The target is a response regulatory domain-containing protein from a Nitrospirota bacterium.

Target sequence: MSGERILIVEDEAIQGMAAKDVLAKDGYDVMPVPFTGEEAIELIEQSPPDLAIIDITLGDEIDGIQVARHLLKKHKVPIIYLTAHTDDETIDEAKKTEPFGFIYKPCEDRDLLKMVDEALKDTDT

Starting minibinder: GFRVREELSRDRKYGIPRFLVRVTVIDERGRRTRFAPRFRAEYYDLGMMLTEMLIEEAKRALRNQ

Computed backbone of the complex, before any changes:
Amino acid sequence: MSGERILIVEDEAIQGMAAKDVLAKDGYDVMPVPFTGEEAIELIEQSPPDLAIIDITLGDEIDGIQVARHLLKKHKVPIIYLTAHTDDETIDEAKKTEPFGFIYKPCEDRDLLKMVDEALKDTDT
Amino acid sequence: GFRVREELSRDRKYGIPRFLVRVTVIDERGRRTRFAPRFRAEYYDLGMMLTEMLIEEAKRALRNQ
């Protein structure tokens, strides 16, 4: 369904803007990309997304799992985590938020688009 | 017009060196917006070009307030 609001949380600006471009070209309404967990929380409080794509590791005090927990306190929104390398403990903590899935970096544009479509199709929020 | 301040600093993610550009854009009325994109150090030229684009977007956003 075109027009769904997508939040992408990624502290590496090139990666975040590239993902936004891919999703926007496919018809999604991509929110401005926050570069920190604090910026992401501020955006969520203004207007929640229909789906969030969150890098587990952010460069500040608020990590991606904390962003997800903040979002899920008030909203039933599918979470897709981005990960490059992380330990089993961090993955286990991420799994406690019951995400739709994980995307391991680097990923192909088509794989990103496919997982977003699948997550939105199975959501009743 | 606008006054723009840029402050570069460095950090690391997964052992990869990065730089951060902390930007403050100030309009004629003293209104401000701030943001701080990060880039891998190997993308210095591209990162600075993209920061310039983000600065222009911030200027447009301030005008539309």

All structures and outcomes here are computed predictions, and none comes from an experiment.

Binder Lys13 forms salt bridges with target Glu10, Asp11 and Asp55, and hydrogen-bonds to the backbone of target Thr57. Is binding lower or higher after K13R?

Prediction: Lower, and the starting design remains the incumbent. The variant cannot be placed reliably on the target. Arginine keeps the charge, but its broader tip may fit this acidic site poorly.

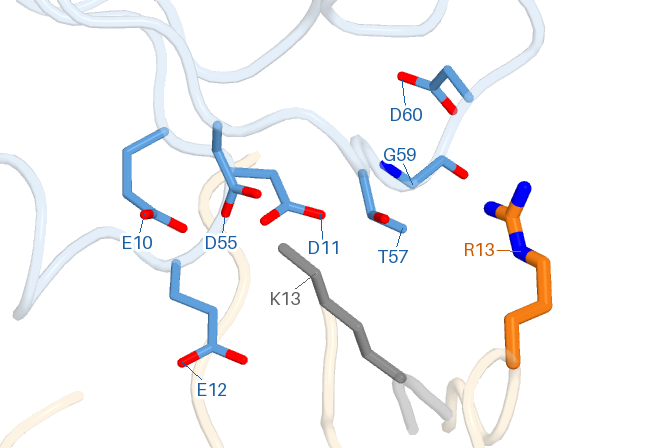
K13R is overlaid on the starting pose near target Asp11, Asp55 and Thr57, with the old side chain gray, the new one orange and target residues blue. Each close-up shows one of several predicted models, with close polar atoms joined by dashes; the text counts only contacts that most of the models share.

Binder Phe35 grazes target Glu39, while Leu50, in the binder's helix, rests against target Ile14 and Met17. How does F35M+L50V affect complex formation?

Prediction: Complex formation is favoured, and this variant becomes the incumbent. Met35 brushes target Phe35 and Glu39, and Val50 retains only target Met17. Slimmer side chains may seat the binder better, though neither mutation can be credited alone.

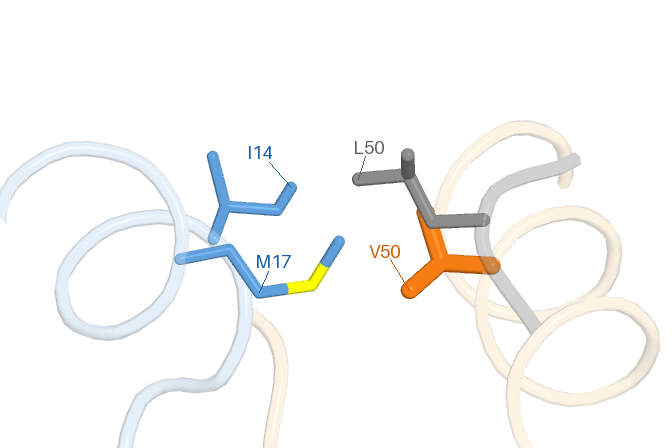
L50V is shown with target Ile14 and Met17.

Thr51 and Ala61, in the binder's helix, make no lasting contact with the target. Is T51V+A61R favourable or unfavourable for binding?

Prediction: Favourable, and both mutations are kept. Val51 stays out of the interface, while Arg61 reaches target Pro32. Its long side chain plausibly extends the contact surface, although Val51 could help indirectly.

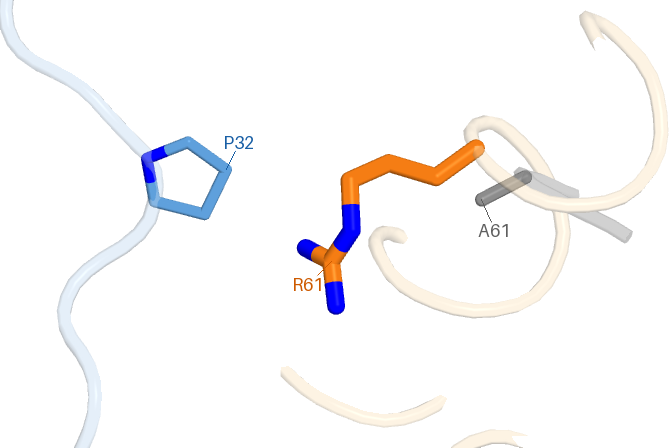
A61R is shown with target Pro32.

Tyr14, in a binder loop, hydrogen-bonds to target Thr57. Is binding lower or higher after Y14N?

Prediction: Higher, giving a new incumbent. Asn14 only skims target His85, but the binder's helix gains contacts: Val50 with target Ala13, Leu54 with target Met17, and a salt bridge from Glu57 to target Lys20. Binder Arg22 and Arg34 lose salt bridges. Removing the ring may let the binder settle toward its helix.

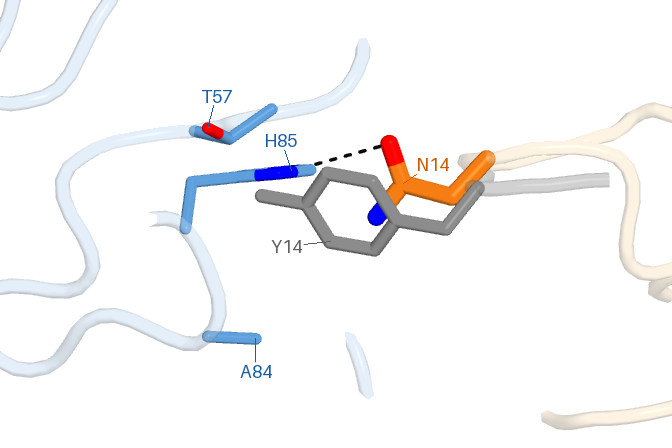
Y14N is shown with target Thr57, Ala84 and His85.

Binder strand residues Thr24, Ile26 and Thr33 have no stable target contacts. What does T24E+I26T+T33I do to complex formation?

Prediction: Complex formation is favoured, and all three mutations carry forward. The new residues also stay clear of the target, so contacts do not explain the gain.

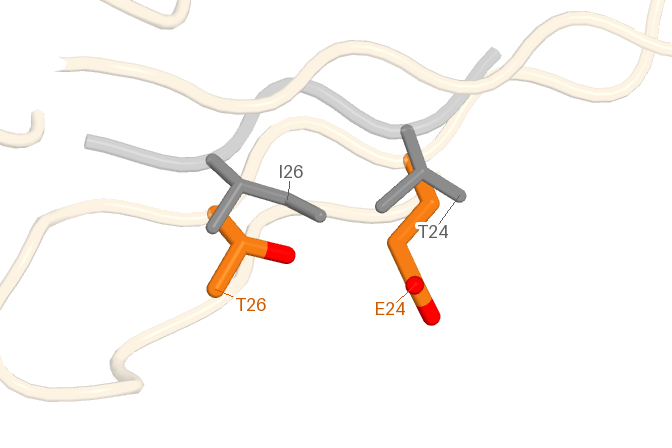
T24E and I26T are shown, with no target residue close enough to draw.

Asp45 and Arg60, in the binder's helix, do not engage the target. Is D45P+R60E favourable or unfavourable for binding?

Prediction: Neither; it looks neutral, and the incumbent stays. Both positions remain outside the interface, which probably explains the tolerance.

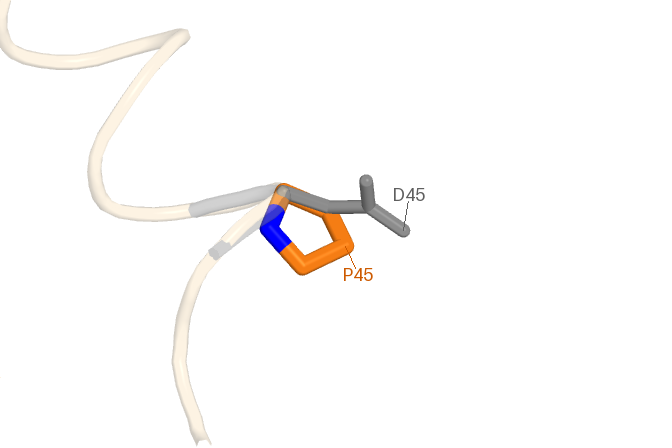
D45P is shown, with no target residue nearby.

Binder strand residues Glu7 and Arg32 likewise lack lasting target contacts. Is binding lower or higher after E7L+R32E?

Prediction: Much lower, so the pair is discarded. Neither new residue engages the target, though binder Met35 slips off target Phe35. That hardly accounts for so large a drop, and an effect on the binder's fold is possible.

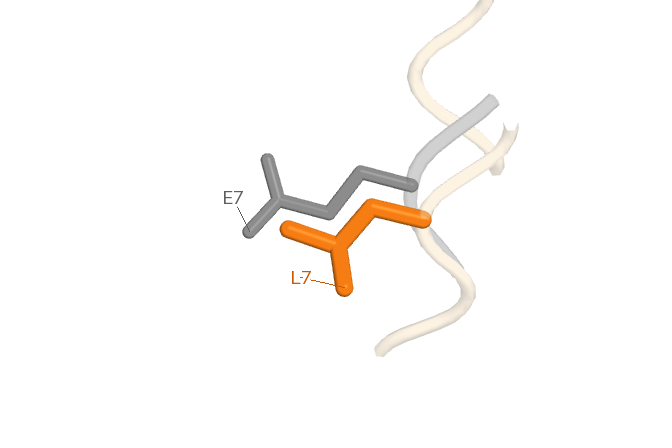
E7L is shown, with no target residue nearby.

Binder Phe39 lies against target Ile14, binder Leu54 against target Met17 and Phe35, and binder Arg61 against target Pro32. How does F39Y+L54R+R61Q affect complex formation?

Prediction: Complex formation is strongly disfavoured, and the incumbent stands. Tyr39 and Gln61 keep their partners. Arg54 gains a salt bridge to target Glu39 and a hydrogen bond to the backbone of target Val33, but leaves target Met17. Putting a charge on this nonpolar patch may cost more than those bonds return, though the mutations are not tested separately.

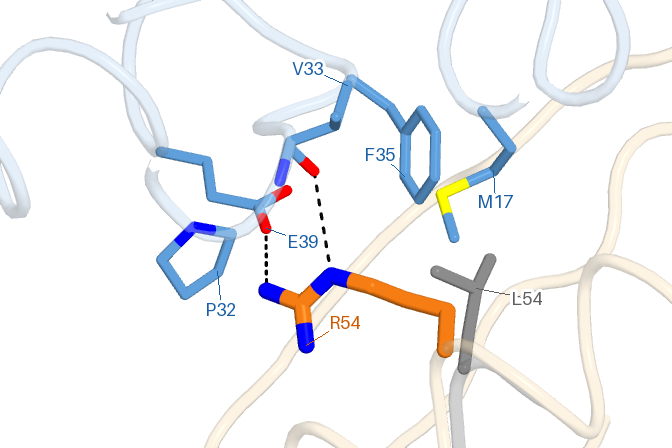
L54R is shown with target Met17, Val33, Phe35 and Glu39.

Binder Glu57 pairs with target Lys20, and binder Arg61 rests on target Pro32. Is E57K+R61Q favourable or unfavourable for binding?

Prediction: Strongly unfavourable, and neither mutation is kept. Lys57 puts a positive charge beside target Lys20, and Gln61 loses target Pro32. Binder Met35 and Val50 also shed contacts. Repulsion in place of a salt bridge is a likely contributor.

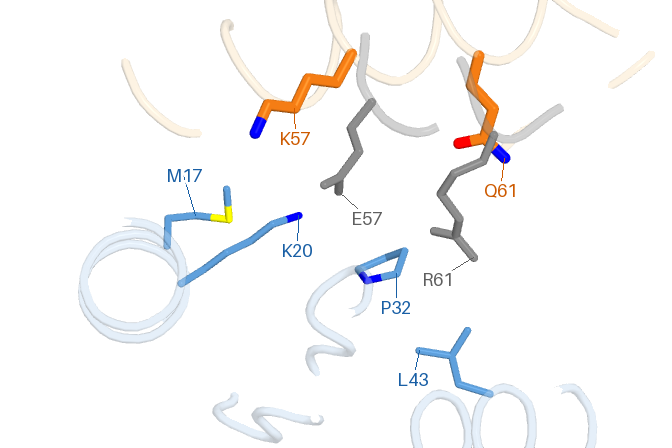
E57K and R61Q are shown with target Met17, Lys20, Pro32 and Leu43.

Arg12, in the binder's first strand, holds no steady contact with the target. Is binding lower or higher after R12E?

Prediction: Lower, leaving the incumbent in place. Glu12 finds no partner either, while binder Val50 loses target Ala13 and Met17. Negative charge beside binder Lys13 may be unwelcome near the target's acidic site, but no direct contact shows this.

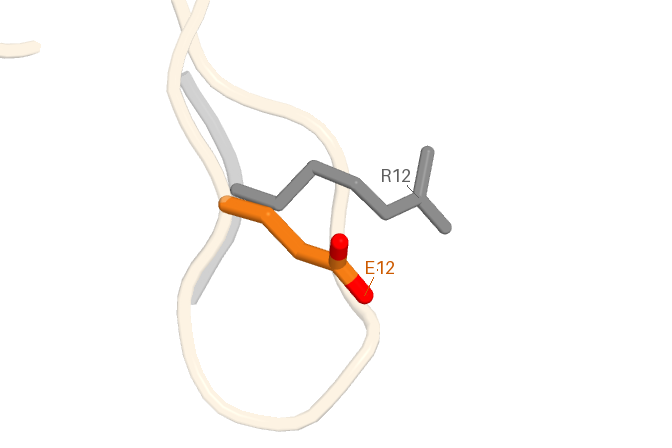
R12E is shown, with no target residue nearby.

Binder Arg38 makes backbone hydrogen bonds with target Asp11 and Ala13, a hydrogen bond to target Gly59 and a salt bridge with target Asp60. Binder Phe39 covers target Ile14. What does R38I+F39N do to complex formation?

Prediction: Complex formation is strongly disfavoured, and the variant is dropped. No dependable pose emerges. Isoleucine cannot form the salt bridge and asparagine offers little nonpolar surface, so either loss could matter.

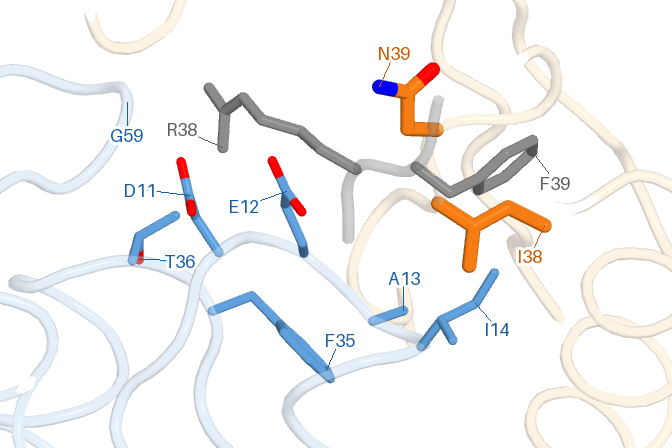
R38I and F39N are shown with target Asp11, Ala13, Ile14 and Gly59.

Binder Arg18 forms salt bridges with target Asp11 and Glu12, and binder Gly47 lies just within reach of target Ile14. Is R18N+G47Y favourable or unfavourable for binding?

Prediction: Strongly unfavourable, so the incumbent remains. The binding pose becomes uncertain. Asn18 lacks the charge to pair with the two acids, and Tyr47 may crowd a space that suits glycine.

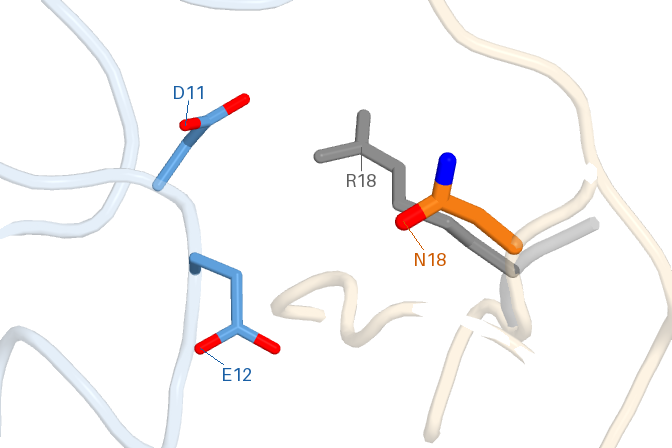
R18N is shown with target Asp11 and Glu12.

Binder Met35 and Pro37 both lean on target Phe35, and binder Phe39 on target Ile14. Is binding lower or higher after M35K+P37W+F39H?

Prediction: Much lower, and the variant is set aside. It has no convincing placement on the target. Added charge, bulk and polarity could each disturb this nonpolar packing.

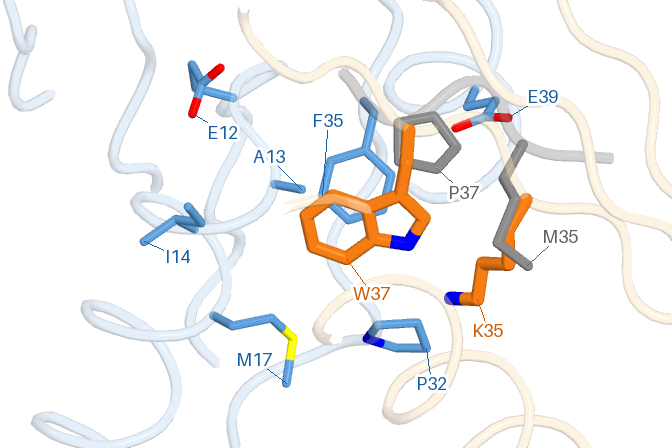
P37W and M35K are shown with target Ile14, Met17, Phe35 and Glu39.

Binder Lys13 engages target Asp11 and Thr57, binder Met35 touches target Phe35, and binder Leu46 touches target Ile14. How does K13R+M35F+L46E affect complex formation?

Prediction: Complex formation is strongly disfavoured, and the incumbent is retained. The pose is again unresolved. K13R on its own weakens the starting design's predicted binding, and Glu46 would put a charge against nonpolar target Ile14, probably adding to the cost.

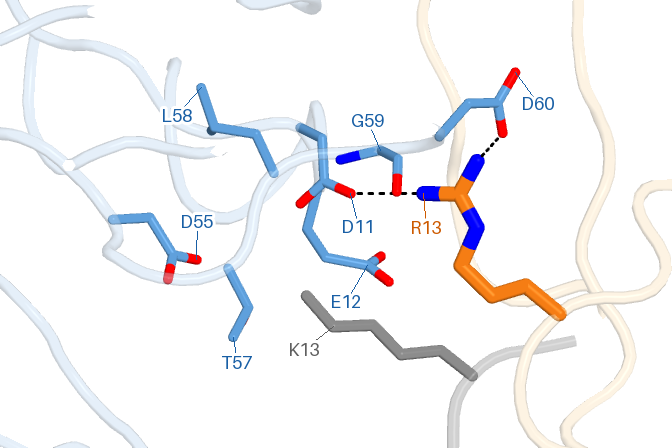
K13R is shown with target Asp11, Asp55, Thr57 and Asp60.

Binder Arg18 bridges target Asp11 and Glu12. Is R18K favourable or unfavourable for binding?

Prediction: Strongly unfavourable, so arginine stays. Lys18 pairs only with target Glu12, and binder Lys13 loses its hold on target Thr57. Charge alone seems insufficient: arginine's longer reach and forked tip probably let it hold both acids at once.

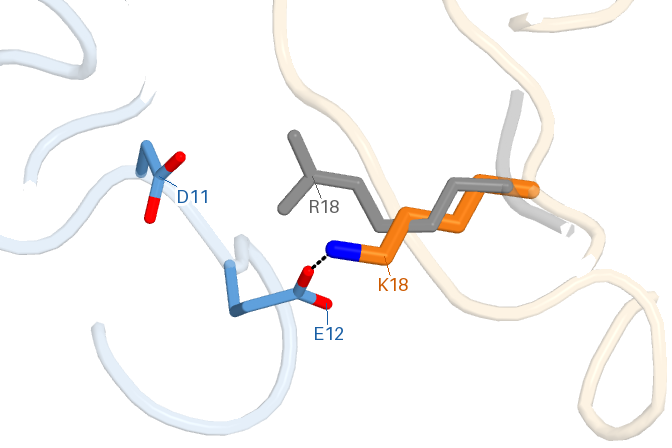
R18K is shown with target Asp11 and Glu12.

Binder Glu42 has no lasting target contact, binder Val50 sits against target Ala13 and Met17, and binder Arg61 meets target Pro32. Is binding lower or higher after E42K+V50L+R61E?

Prediction: Much lower, and the incumbent holds. Lys42 finds no partner, Leu50 adds contact with target Ile14, and Glu61 loses target Pro32. The result fits a preference for Val50 and Arg61, without isolating either.

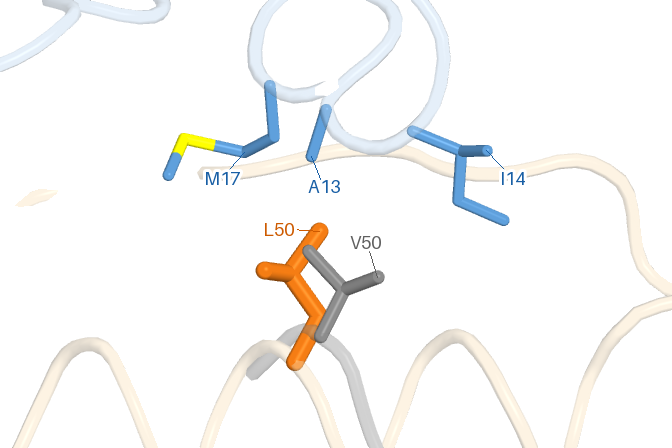
V50L is shown with target Ala13, Ile14 and Met17.

Binder Arg32 sits outside the interface. What does R32E alone do to complex formation?

Prediction: Complex formation is essentially unaffected, and the incumbent is unchanged. Glu32 makes no lasting contact either. The large loss with E7L+R32E therefore probably comes from E7L or from the combination.

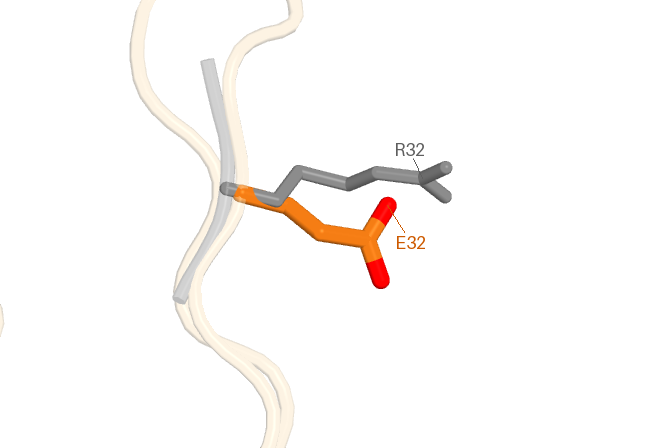
R32E is shown, with no target residue nearby.

The best design carries Y14N+T24E+I26T+T33I+F35M+L50V+T51V+A61R. It has a confidently modelled interface and is predicted to bind far better than the starting design.

Final sequence: GFRVREELSRDRKNGIPRFLVRVEVTDERGRRIRMAPRFRAEYYDLGMMVVEMLIEEAKRRLRNQ

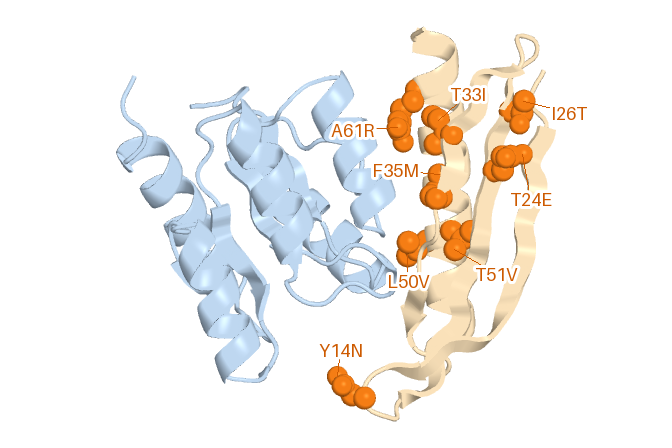
The final complex is shown with the target pale blue, the binder pale orange and the mutated side chains as orange spheres.

Against the target's acidic loops, the predictions favour particular positive side chains on the binder: Lys13 for target Asp11 and Thr57, Arg18 for target Asp11 and Glu12, and Arg38 for target Asp60, with backbone hydrogen bonds alongside. Exchanging lysine and arginine at binder position 13 or 18 is disfavoured despite preserving charge.

Beside these, the predictions favour nonpolar packing. Binder Phe39, Tyr43 and Leu46 cover target Ile14, a compact Val50 meets target Ala13 and Met17, and binder Met35, Pro37 and Leu54 gather around target Phe35. Along the binder's helix, Glu57 complements target Lys20 and a long Arg61 reaches target Pro32, while in the loop a small Asn14 is preferred to tyrosine.

The predictions argue against charged or polar groups on the nonpolar patch and positive charge facing target Lys20, though that evidence comes from combined mutations. Even positions with no target contact deserve care, since changing them can raise or lower predicted binding.